# Designing a nanobody against a bacterial excinuclease ABC C subunit domain protein

Target, the excinuclease ABC C subunit domain protein: MYYTYVLESLASGRHYFGHTQNLEERLTRHNSGKVRSTKAFRPWRLIYYEEFATRSEAFQREQFFKTIEGRQWLKGRGIL

Starting nanobody (VHH): QVQLVETGGGLVQPGGSLRLSCTASGFTVGEPSMNWVRQAPGKGLEWLSLISGRSDEISYADSVKGRFTISRDNAKNTLYLQMNSLQPDDTAVYFCARLFILYIRGGGTGESHWGQGTQVTVSS

This is the structural model for those sequences.
């Protein structure tokens, strides 16, 4: 299983979009400071995820969430 | 029902020590990653330390490294933060947190929980 995920910074309100095979392991990496782009805005919480059978599907969904249309989709569902 | 209760805060002089406890109910404290965070007066949340679930990896913010020690006791279902060499800018409300997240929006989720916090005041 692959997951596309949305994080929210509790320090800043910033959002981060990614994909992974293991949500808890990946969230732990963000919060332990092992991801340069997210280290400064710790702590992070997982606010949303979707499951996919393939990495390509999860990657494509991540790219969608990074667009204006994707963020509007997330807002329309009350995620952002 | 998941609950986290922090205790052990108080008033301490600069250079002093305190040990905070966080007792969990509704889940096993050794399974998820557990965090300590704090909020100083008029400021946002600051992450302090993490202990990972089953792997026991430990991480600290630079501001507390060498002074604070995170640990847990699975038999008591309790997380600890030993705080040494406390200074006035350590004054804050301290929270333990399970930051694996709210389910609401389809897809799939975990839950995020933290307690009411415990006040630590460092004053001469």
């Amino acid at each position: 299983m692959y997951y596309t995920y949305v994080l929210e910074s509790l320090a800043s309100g910033r959002h981060y979009f990614g994909h992974t095979q293991n949500l808890e392991e990946r969230l732990t990496r963000h919060n332990s400071g092992k991801v340069r782009s997210t280290k400064a805005f710790r702590p992070w919480r997982l606010i949303y995820y979707e499951e996919f059978a393939t990495r390509s599907e999860a990657f494509q969904r991540e790219q969608f969430f990074k667009t204006i249309e994707g963020r509007q989709w997330l807002k329309g569902r009350g995620i952002l | 029902q998941v609950q986290l209760v922090e205790t052990g805060g108080g008033l301490v002089q600069p250079g002093g020590s305190l040990r905070l406890s966080c007792t969990a109910s509704g889940f096993t404290v050794g399974e998820p990653s557990m965090n300590w965070v704090r909020q100083a007066p008029g400021k946002g949340l600051e992450w302090l330390s993490l202990i990972s679930g089953r792997s026991d990896e430990i991480s600290y913010a630079d501001s507390v490294k060498g002074r604070f020690t995170i640990s847990r006791d699975n038999a008591k279902n309790t997380l600890y933060l030993q705080m040494n060499s406390l200074q006035p800018d350590d004054t804050a409300v301290y929270f333990c947190a399970r930051l694996f997240i709210l389910y609401i929006r389809g897809g799939g989720t975990g839950e995020s929980h933290w307690g009411q916090g415990t006040q630590v005041t460092v004053s001469s």

The site spans a helical face of the target (Glu24, Leu27, Thr28, Asn31, Ser32), loop residues including Leu10 and Pro43, and a strand running from Trp44 to Tyr49. The nanobody meets it with its framework and all three CDR loops. Numbering is sequential along each chain and follows no antibody scheme.

All structures and binding outcomes here are predictions, with no affinity measurements behind them. Each trial modifies the parent, the best design so far, and is compared with it.

## The CDR3 loop

Q: How does the nanobody fare with p.Leu99Trp and p.Arg105Gly together?

A: It ranks worse. In the parent, binder Leu99 lies loosely among target residues including Leu27, Pro43 and Trp44, while binder Arg105 has no lasting contact. The variant cannot be placed reliably. Tryptophan may crowd the site, or glycine may loosen the loop, but this trial cannot separate them.

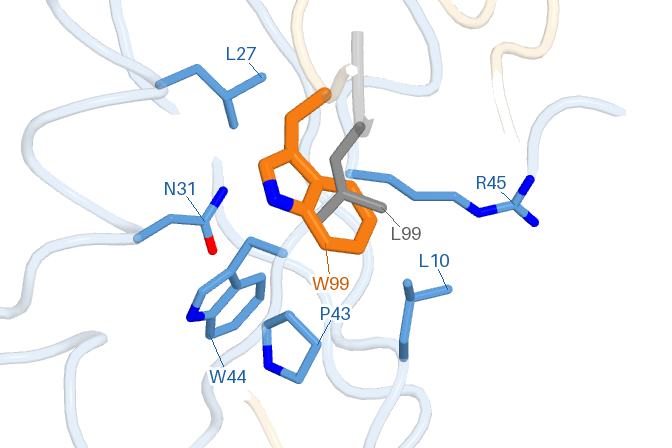
The p.Leu99Trp replacement, with the old side chain gray, the new one orange, and target residues including Leu27, Pro43 and Trp44 blue. Throughout, dashed lines are the polar contacts of just the one model drawn; the discussion ignores those that don't recur across predictions.

Q: What does p.Gly107Trp do?

A: Predicted binding is weaker. Binder Gly107 grazes target Tyr49 and Glu50, and with tryptophan no dependable binding mode emerges. The large ring may not fit this part of the loop.

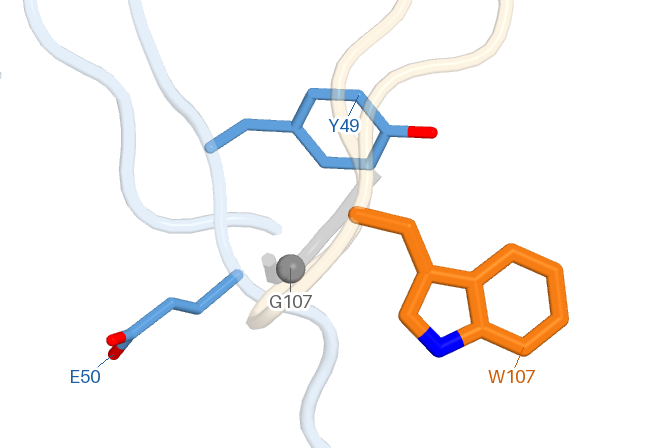
The p.Gly107Trp variant overlaid on the parent's pose, beside target Tyr49 and Glu50.

Q: What about p.Gly108Ala next door?

A: It is predicted to be deleterious. Binder Gly108 shares a backbone hydrogen bond with target Tyr49, whereas the variant's placement is uncertain. Even a methyl group may disfavor the backbone shape used here.

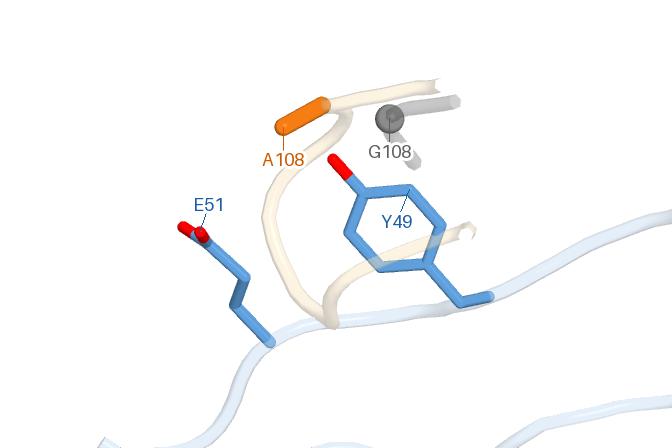
The p.Gly108Ala variant overlaid on the parent's pose, near target Tyr49 and Glu51.

Q: How does p.Arg105Asn compare with the parent?

A: Predicted binding is reduced. Binder Arg105 has no consistent target partner, yet asparagine leaves the complex poorly defined. The contacts do not explain this result.

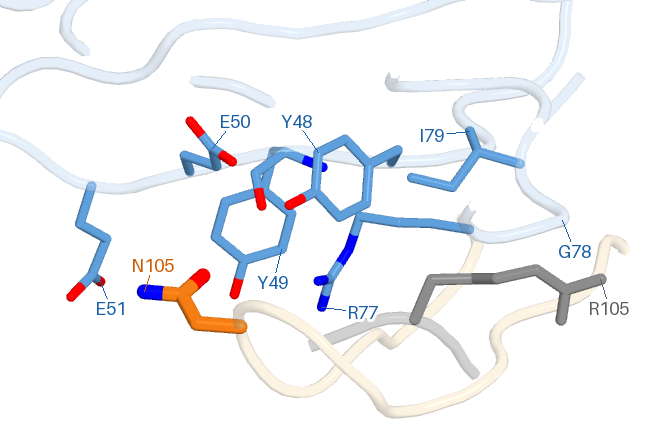
The p.Arg105Asn variant overlaid on the parent's pose, with target Tyr48 to Glu51 and Arg77 to Ile79.

## The helical face

Q: What follows from p.Ser33Lys in CDR1?

A: The design ranks worse. Binder Ser33 hydrogen-bonds to target Thr28 and, through its backbone, to Glu24. With lysine, no reliable arrangement is found. Its charge might suit Glu24, but it may be too long for this close polar contact.

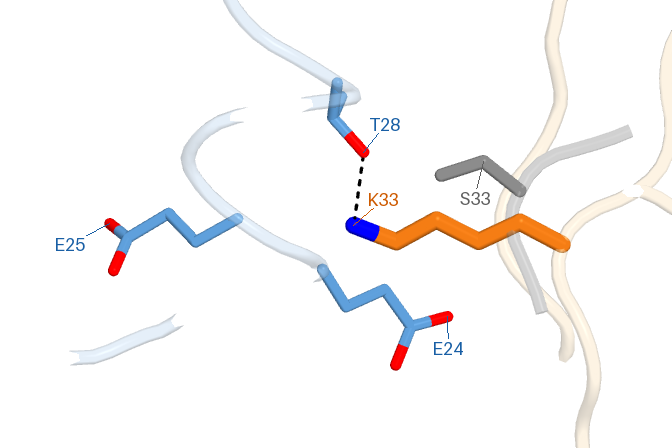
The p.Ser33Lys replacement beside target Glu24, Glu25 and Thr28.

Q: What is the joint effect of p.Asn35Arg and p.Phe100Glu?

A: The pair is predicted to destabilize the complex. Binder Asn35 brushes target Asn31, and binder Phe100 rests against target Leu23, Glu24, Leu27 and Leu46. The variant has no trustworthy placement. Either long, charged side chain could be hard to accommodate.

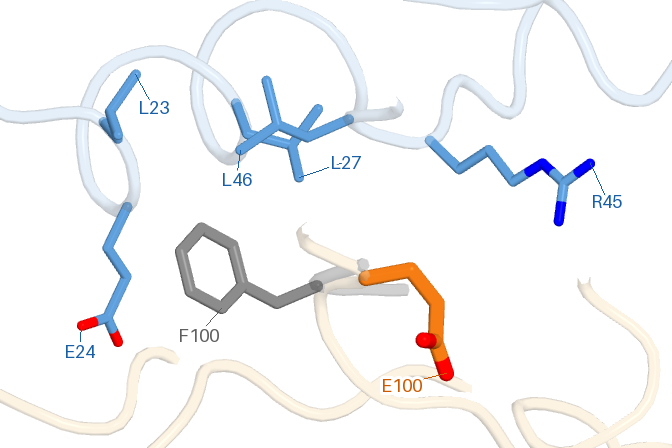
The p.Phe100Glu replacement among target Leu23, Glu24, Leu27 and Leu46.

## CDR3 along the target strand

Q: How does p.Thr109Phe fare?

A: Predicted binding is weaker. Binder Thr109 only skims target Tyr49, and phenylalanine yields no well-defined complex. An aromatic ring apparently finds no useful packing here.

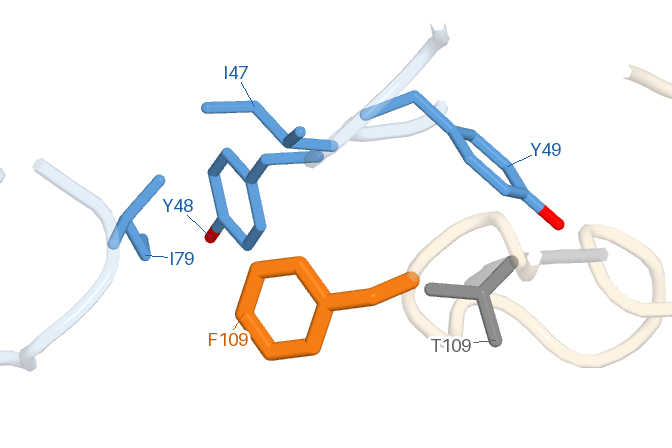
The p.Thr109Phe variant overlaid on the parent's pose, near target Ile47, Tyr49 and Ile79.

Q: What does p.Leu99Ile change?

A: It reduces predicted binding. Binder Leu99 lightly contacts the target from Pro43 to Leu46, while the isoleucine variant cannot be positioned with confidence. The two are equal in size, so branching next to the backbone may be the difficulty.

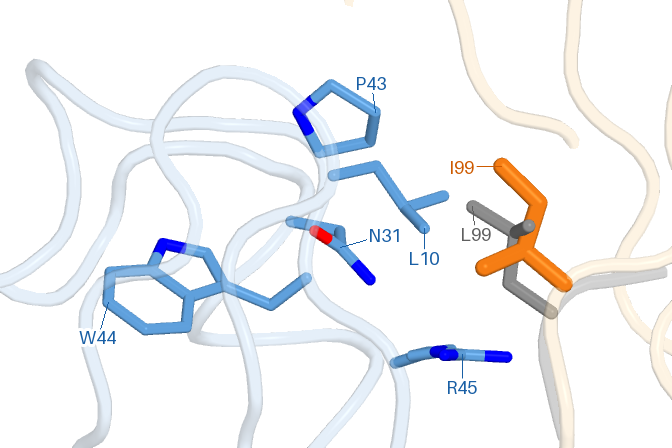
The p.Leu99Ile replacement near target Leu10, Asn31 and Pro43 to Arg45.

Q: Where does p.Thr109Leu rank?

A: It ranks worse, so the starting design remains the parent. Threonine's glancing contact with target Tyr49 gives way to an uncertain binding mode. As with phenylalanine, added hydrophobic bulk seems unsuitable.

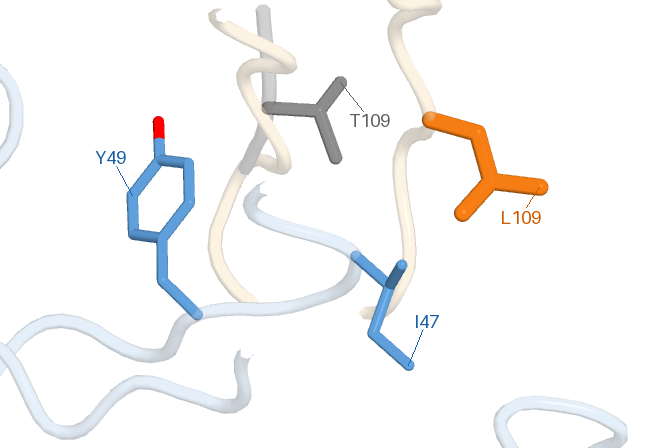
The p.Thr109Leu variant overlaid on the parent's pose, beside target Ile47 and Tyr49.

Q: And p.Thr109Arg?

A: Predicted binding is stronger, and this design becomes the parent. Where threonine hardly reaches the target, Arg109 forms a salt bridge with target Glu8, lies against Ile47 and hydrogen-bonds to the Ile79 backbone. Arginine offers a long nonpolar stem and a charged tip, which plausibly outweigh repulsion from nearby target Arg45.

The interface also shifts. Binder Gly108 loses its backbone bond to target Tyr49, while binder Leu99 gains one with target Leu46. Binder Leu50 and Ile104 gain packing against target Ser32 and Tyr49, respectively.

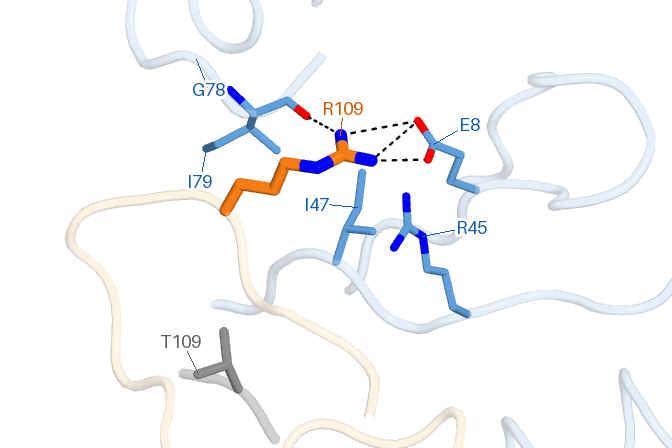
The p.Thr109Arg replacement, with the old binder overlaid on the new pose, near target Glu8, Arg45, Ile47 and Ile79.

## Around target Glu24 and Gly78

Q: What is the effect of p.Phe100Asp?

A: It is predicted to be beneficial and is carried forward. Phenylalanine's packing against target Leu23, Glu24, Leu27 and Leu46 shrinks to faint contact with the last two, while binder Arg109 gains packing against target Ile79. The local contacts do not explain the gain, though a smaller residue may let CDR3 settle differently. The earlier glutamate trial had another parent and a second replacement, so it is not directly comparable.

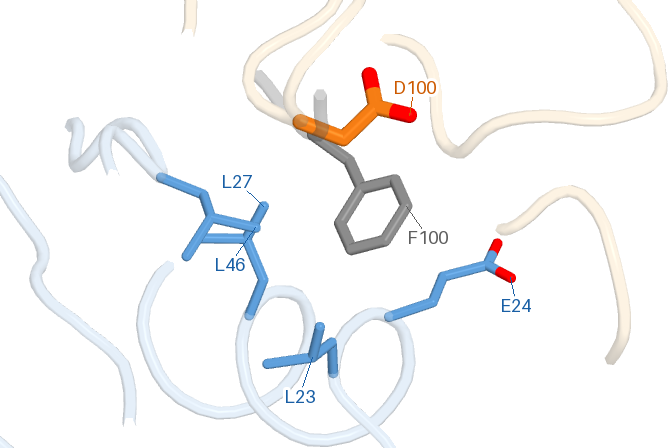
The p.Phe100Asp replacement near target Leu23, Glu24, Leu27 and Leu46.

Q: How do p.Ser33Thr and p.Gly107Ser fare together?

A: Predicted binding is improved, and both join the parent. Binder Thr33 keeps serine's hydroxyl group and the hydrogen bonds to target Glu24 and Thr28. Binder Ser107 rests against target Gly78, where glycine only brushes Arg77 and Ile79. Either modest enlargement could improve the fit, so neither earns the credit alone.

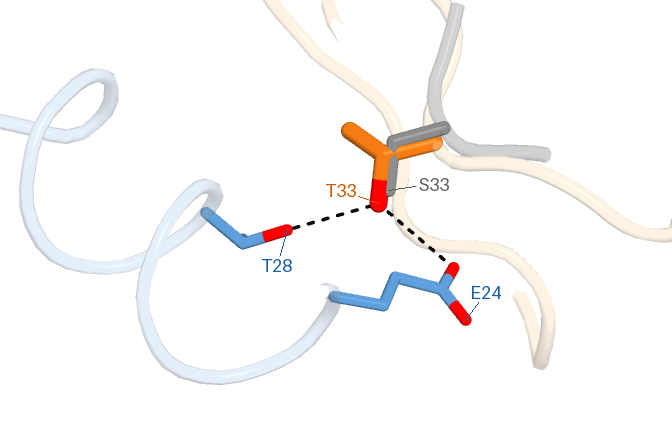
The p.Ser33Thr replacement beside target Glu24 and Thr28.

## Around target Ile47 and Asn31

Q: What happens with p.Gly110Ile?

A: The design ranks far worse. Binder Gly110 shares a backbone hydrogen bond with target Ile47, but isoleucine holds no persistent contact. Binder Ile101 also loses target Ile47 and Tyr48, and binder Ser107 loses target Gly78. The added bulk probably displaces the loop.

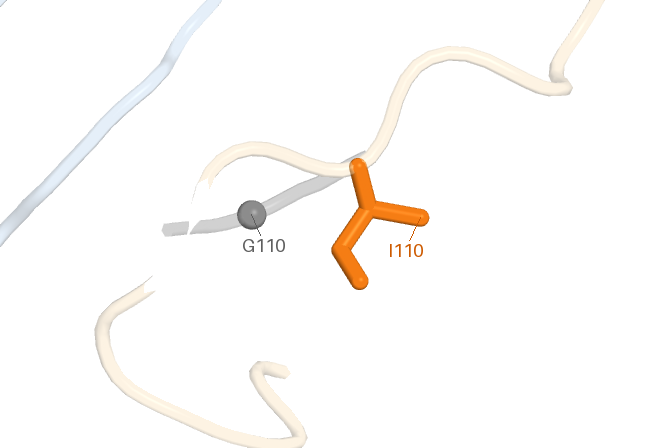
The p.Gly110Ile replacement, with the old binder overlaid on the new pose and no target residue near enough to draw.

Q: How does the smaller p.Gly110Ala compare with the parent?

A: Predicted binding is far weaker. Alanine keeps the backbone bond and adds packing against target Leu46 and Ile47, and binder Gly108 regains its bond to target Tyr49. However, binder Leu99 loses target Trp44, binder Ile101 loses target Ile47 and Tyr48, and binder Asp100 nears the like-charged target Glu24. Fitting the methyl group seems to cost more elsewhere than it gains.

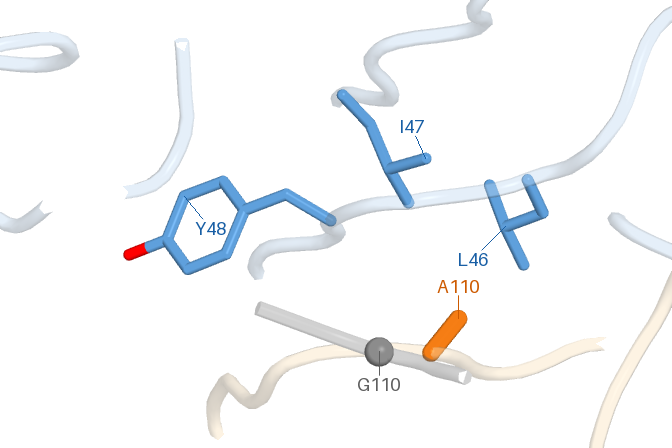
The p.Gly110Ala replacement beside target Leu46, Ile47 and Tyr48.

Q: What does p.Leu50Ile do in CDR2?

A: It is predicted to be strongly deleterious. Leucine lies against target Thr28, Asn31 and Ser32, whereas isoleucine misses Asn31. Its branching may suit the helix less well, though this hardly explains so large an effect.

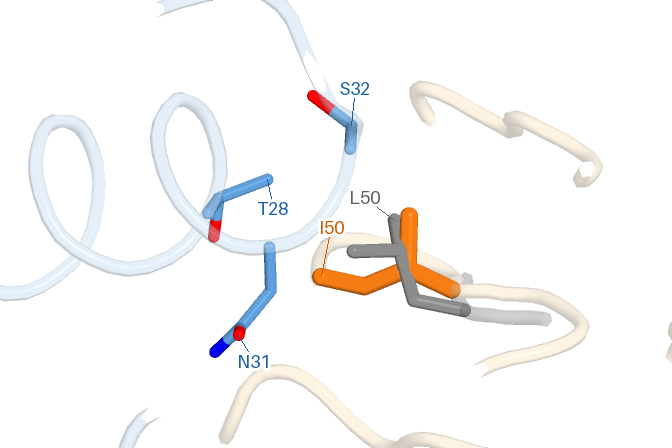
The p.Leu50Ile replacement beside target Thr28, Asn31 and Ser32.

Q: Where does p.Gly110Val rank?

A: It ranks far worse. Valine retains the backbone bond and contacts target Leu46, Ile47 and Tyr49. Yet binder Leu99 loses target Trp44, binder Ile101 loses target Leu46 and Ile47, and binder Asp100 again approaches target Glu24. All three replacements of Gly110 separate Ile101 from target Ile47, suggesting that a side chain here disturbs the loop's seating.

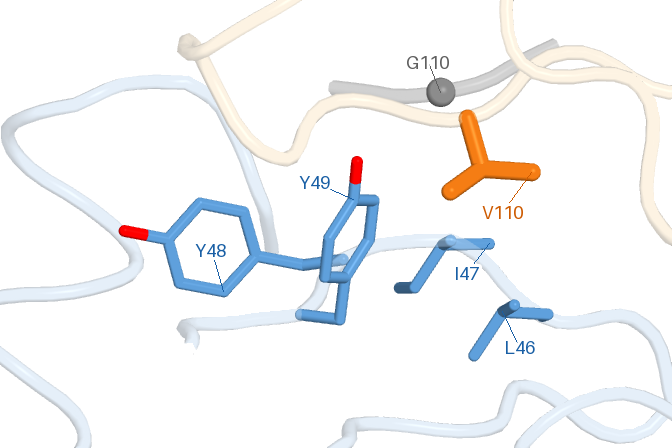
The p.Gly110Val replacement along target Leu46 to Tyr49.

Q: What follows from p.Arg109Trp?

A: Predicted binding is greatly reduced. Tryptophan keeps no stable contact, giving up the salt bridge to target Glu8 and the contacts with Ile47 and Ile79. Binder Leu102 takes over from Ile101 against target Leu46 and Ile47, and binder Leu99 loses target Trp44. The loop appears to slip without its charged anchor.

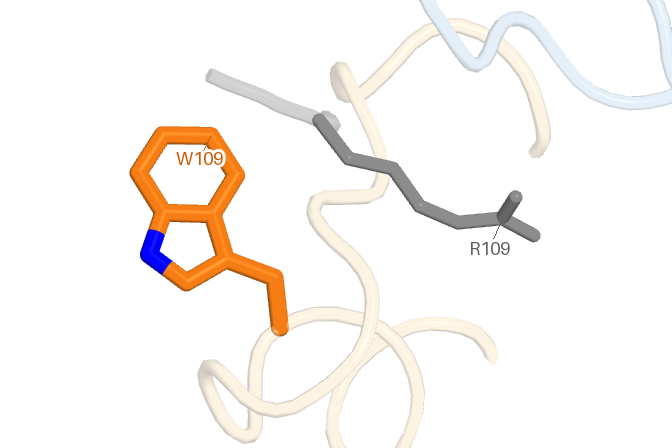
The p.Arg109Trp replacement, with the old binder overlaid on the new pose and no target residue near enough to draw.

## The whole interface

The best design carries p.Ser33Thr, p.Phe100Asp, p.Gly107Ser and p.Thr109Arg. It ranks far better than the start, and its interface is confidently predicted.

Its sequence: QVQLVETGGGLVQPGGSLRLSCTASGFTVGEPTMNWVRQAPGKGLEWLSLISGRSDEISYADSVKGRFTISRDNAKNTLYLQMNSLQPDDTAVYFCARLDILYIRGSGRGESHWGQGTQVTVSS

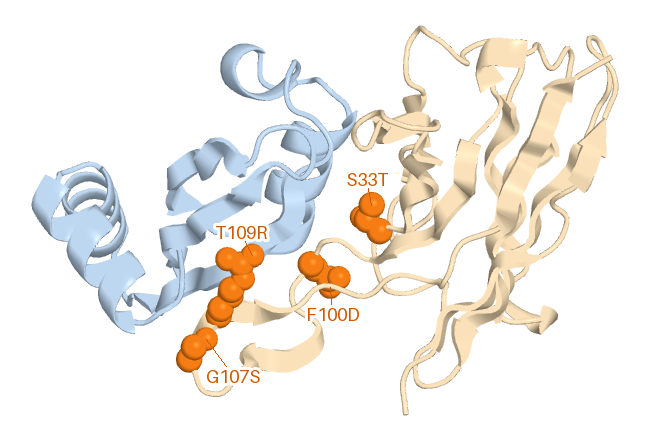
The final complex, with the target pale blue, the binder pale orange and side chains that differ from the start as orange spheres.

The predictions favor a CDR3 lying along the target strand, with binder Leu99 and Gly110 bonded backbone to backbone with target Leu46 and Ile47, and hydrophobic binder Ile101 covering target Leu46 to Tyr49. They favor arginine at binder position 109, reaching target Glu8 and Ile79, and in that setting aspartate over phenylalanine at 100. Small hydroxyl-bearing residues suit 33 and 107.

On the helical face, the favored model has binder Leu50 packing against the helix, binder Glu57 and Ser59 hydrogen-bonding to target Ser32, and Glu57 pairing with target Lys34. Nonpolar framework residues Val37, Leu45 and Trp47 cover target Pro43, and binder Trp114 covers target Leu10. Of these, only Leu50 is probed by a trial.

The predictions disfavor side chains at binder position 110, large hydrophobic residues at 109, tryptophan at 107, lysine at 33, and isoleucine in place of leucine at 50 or 99.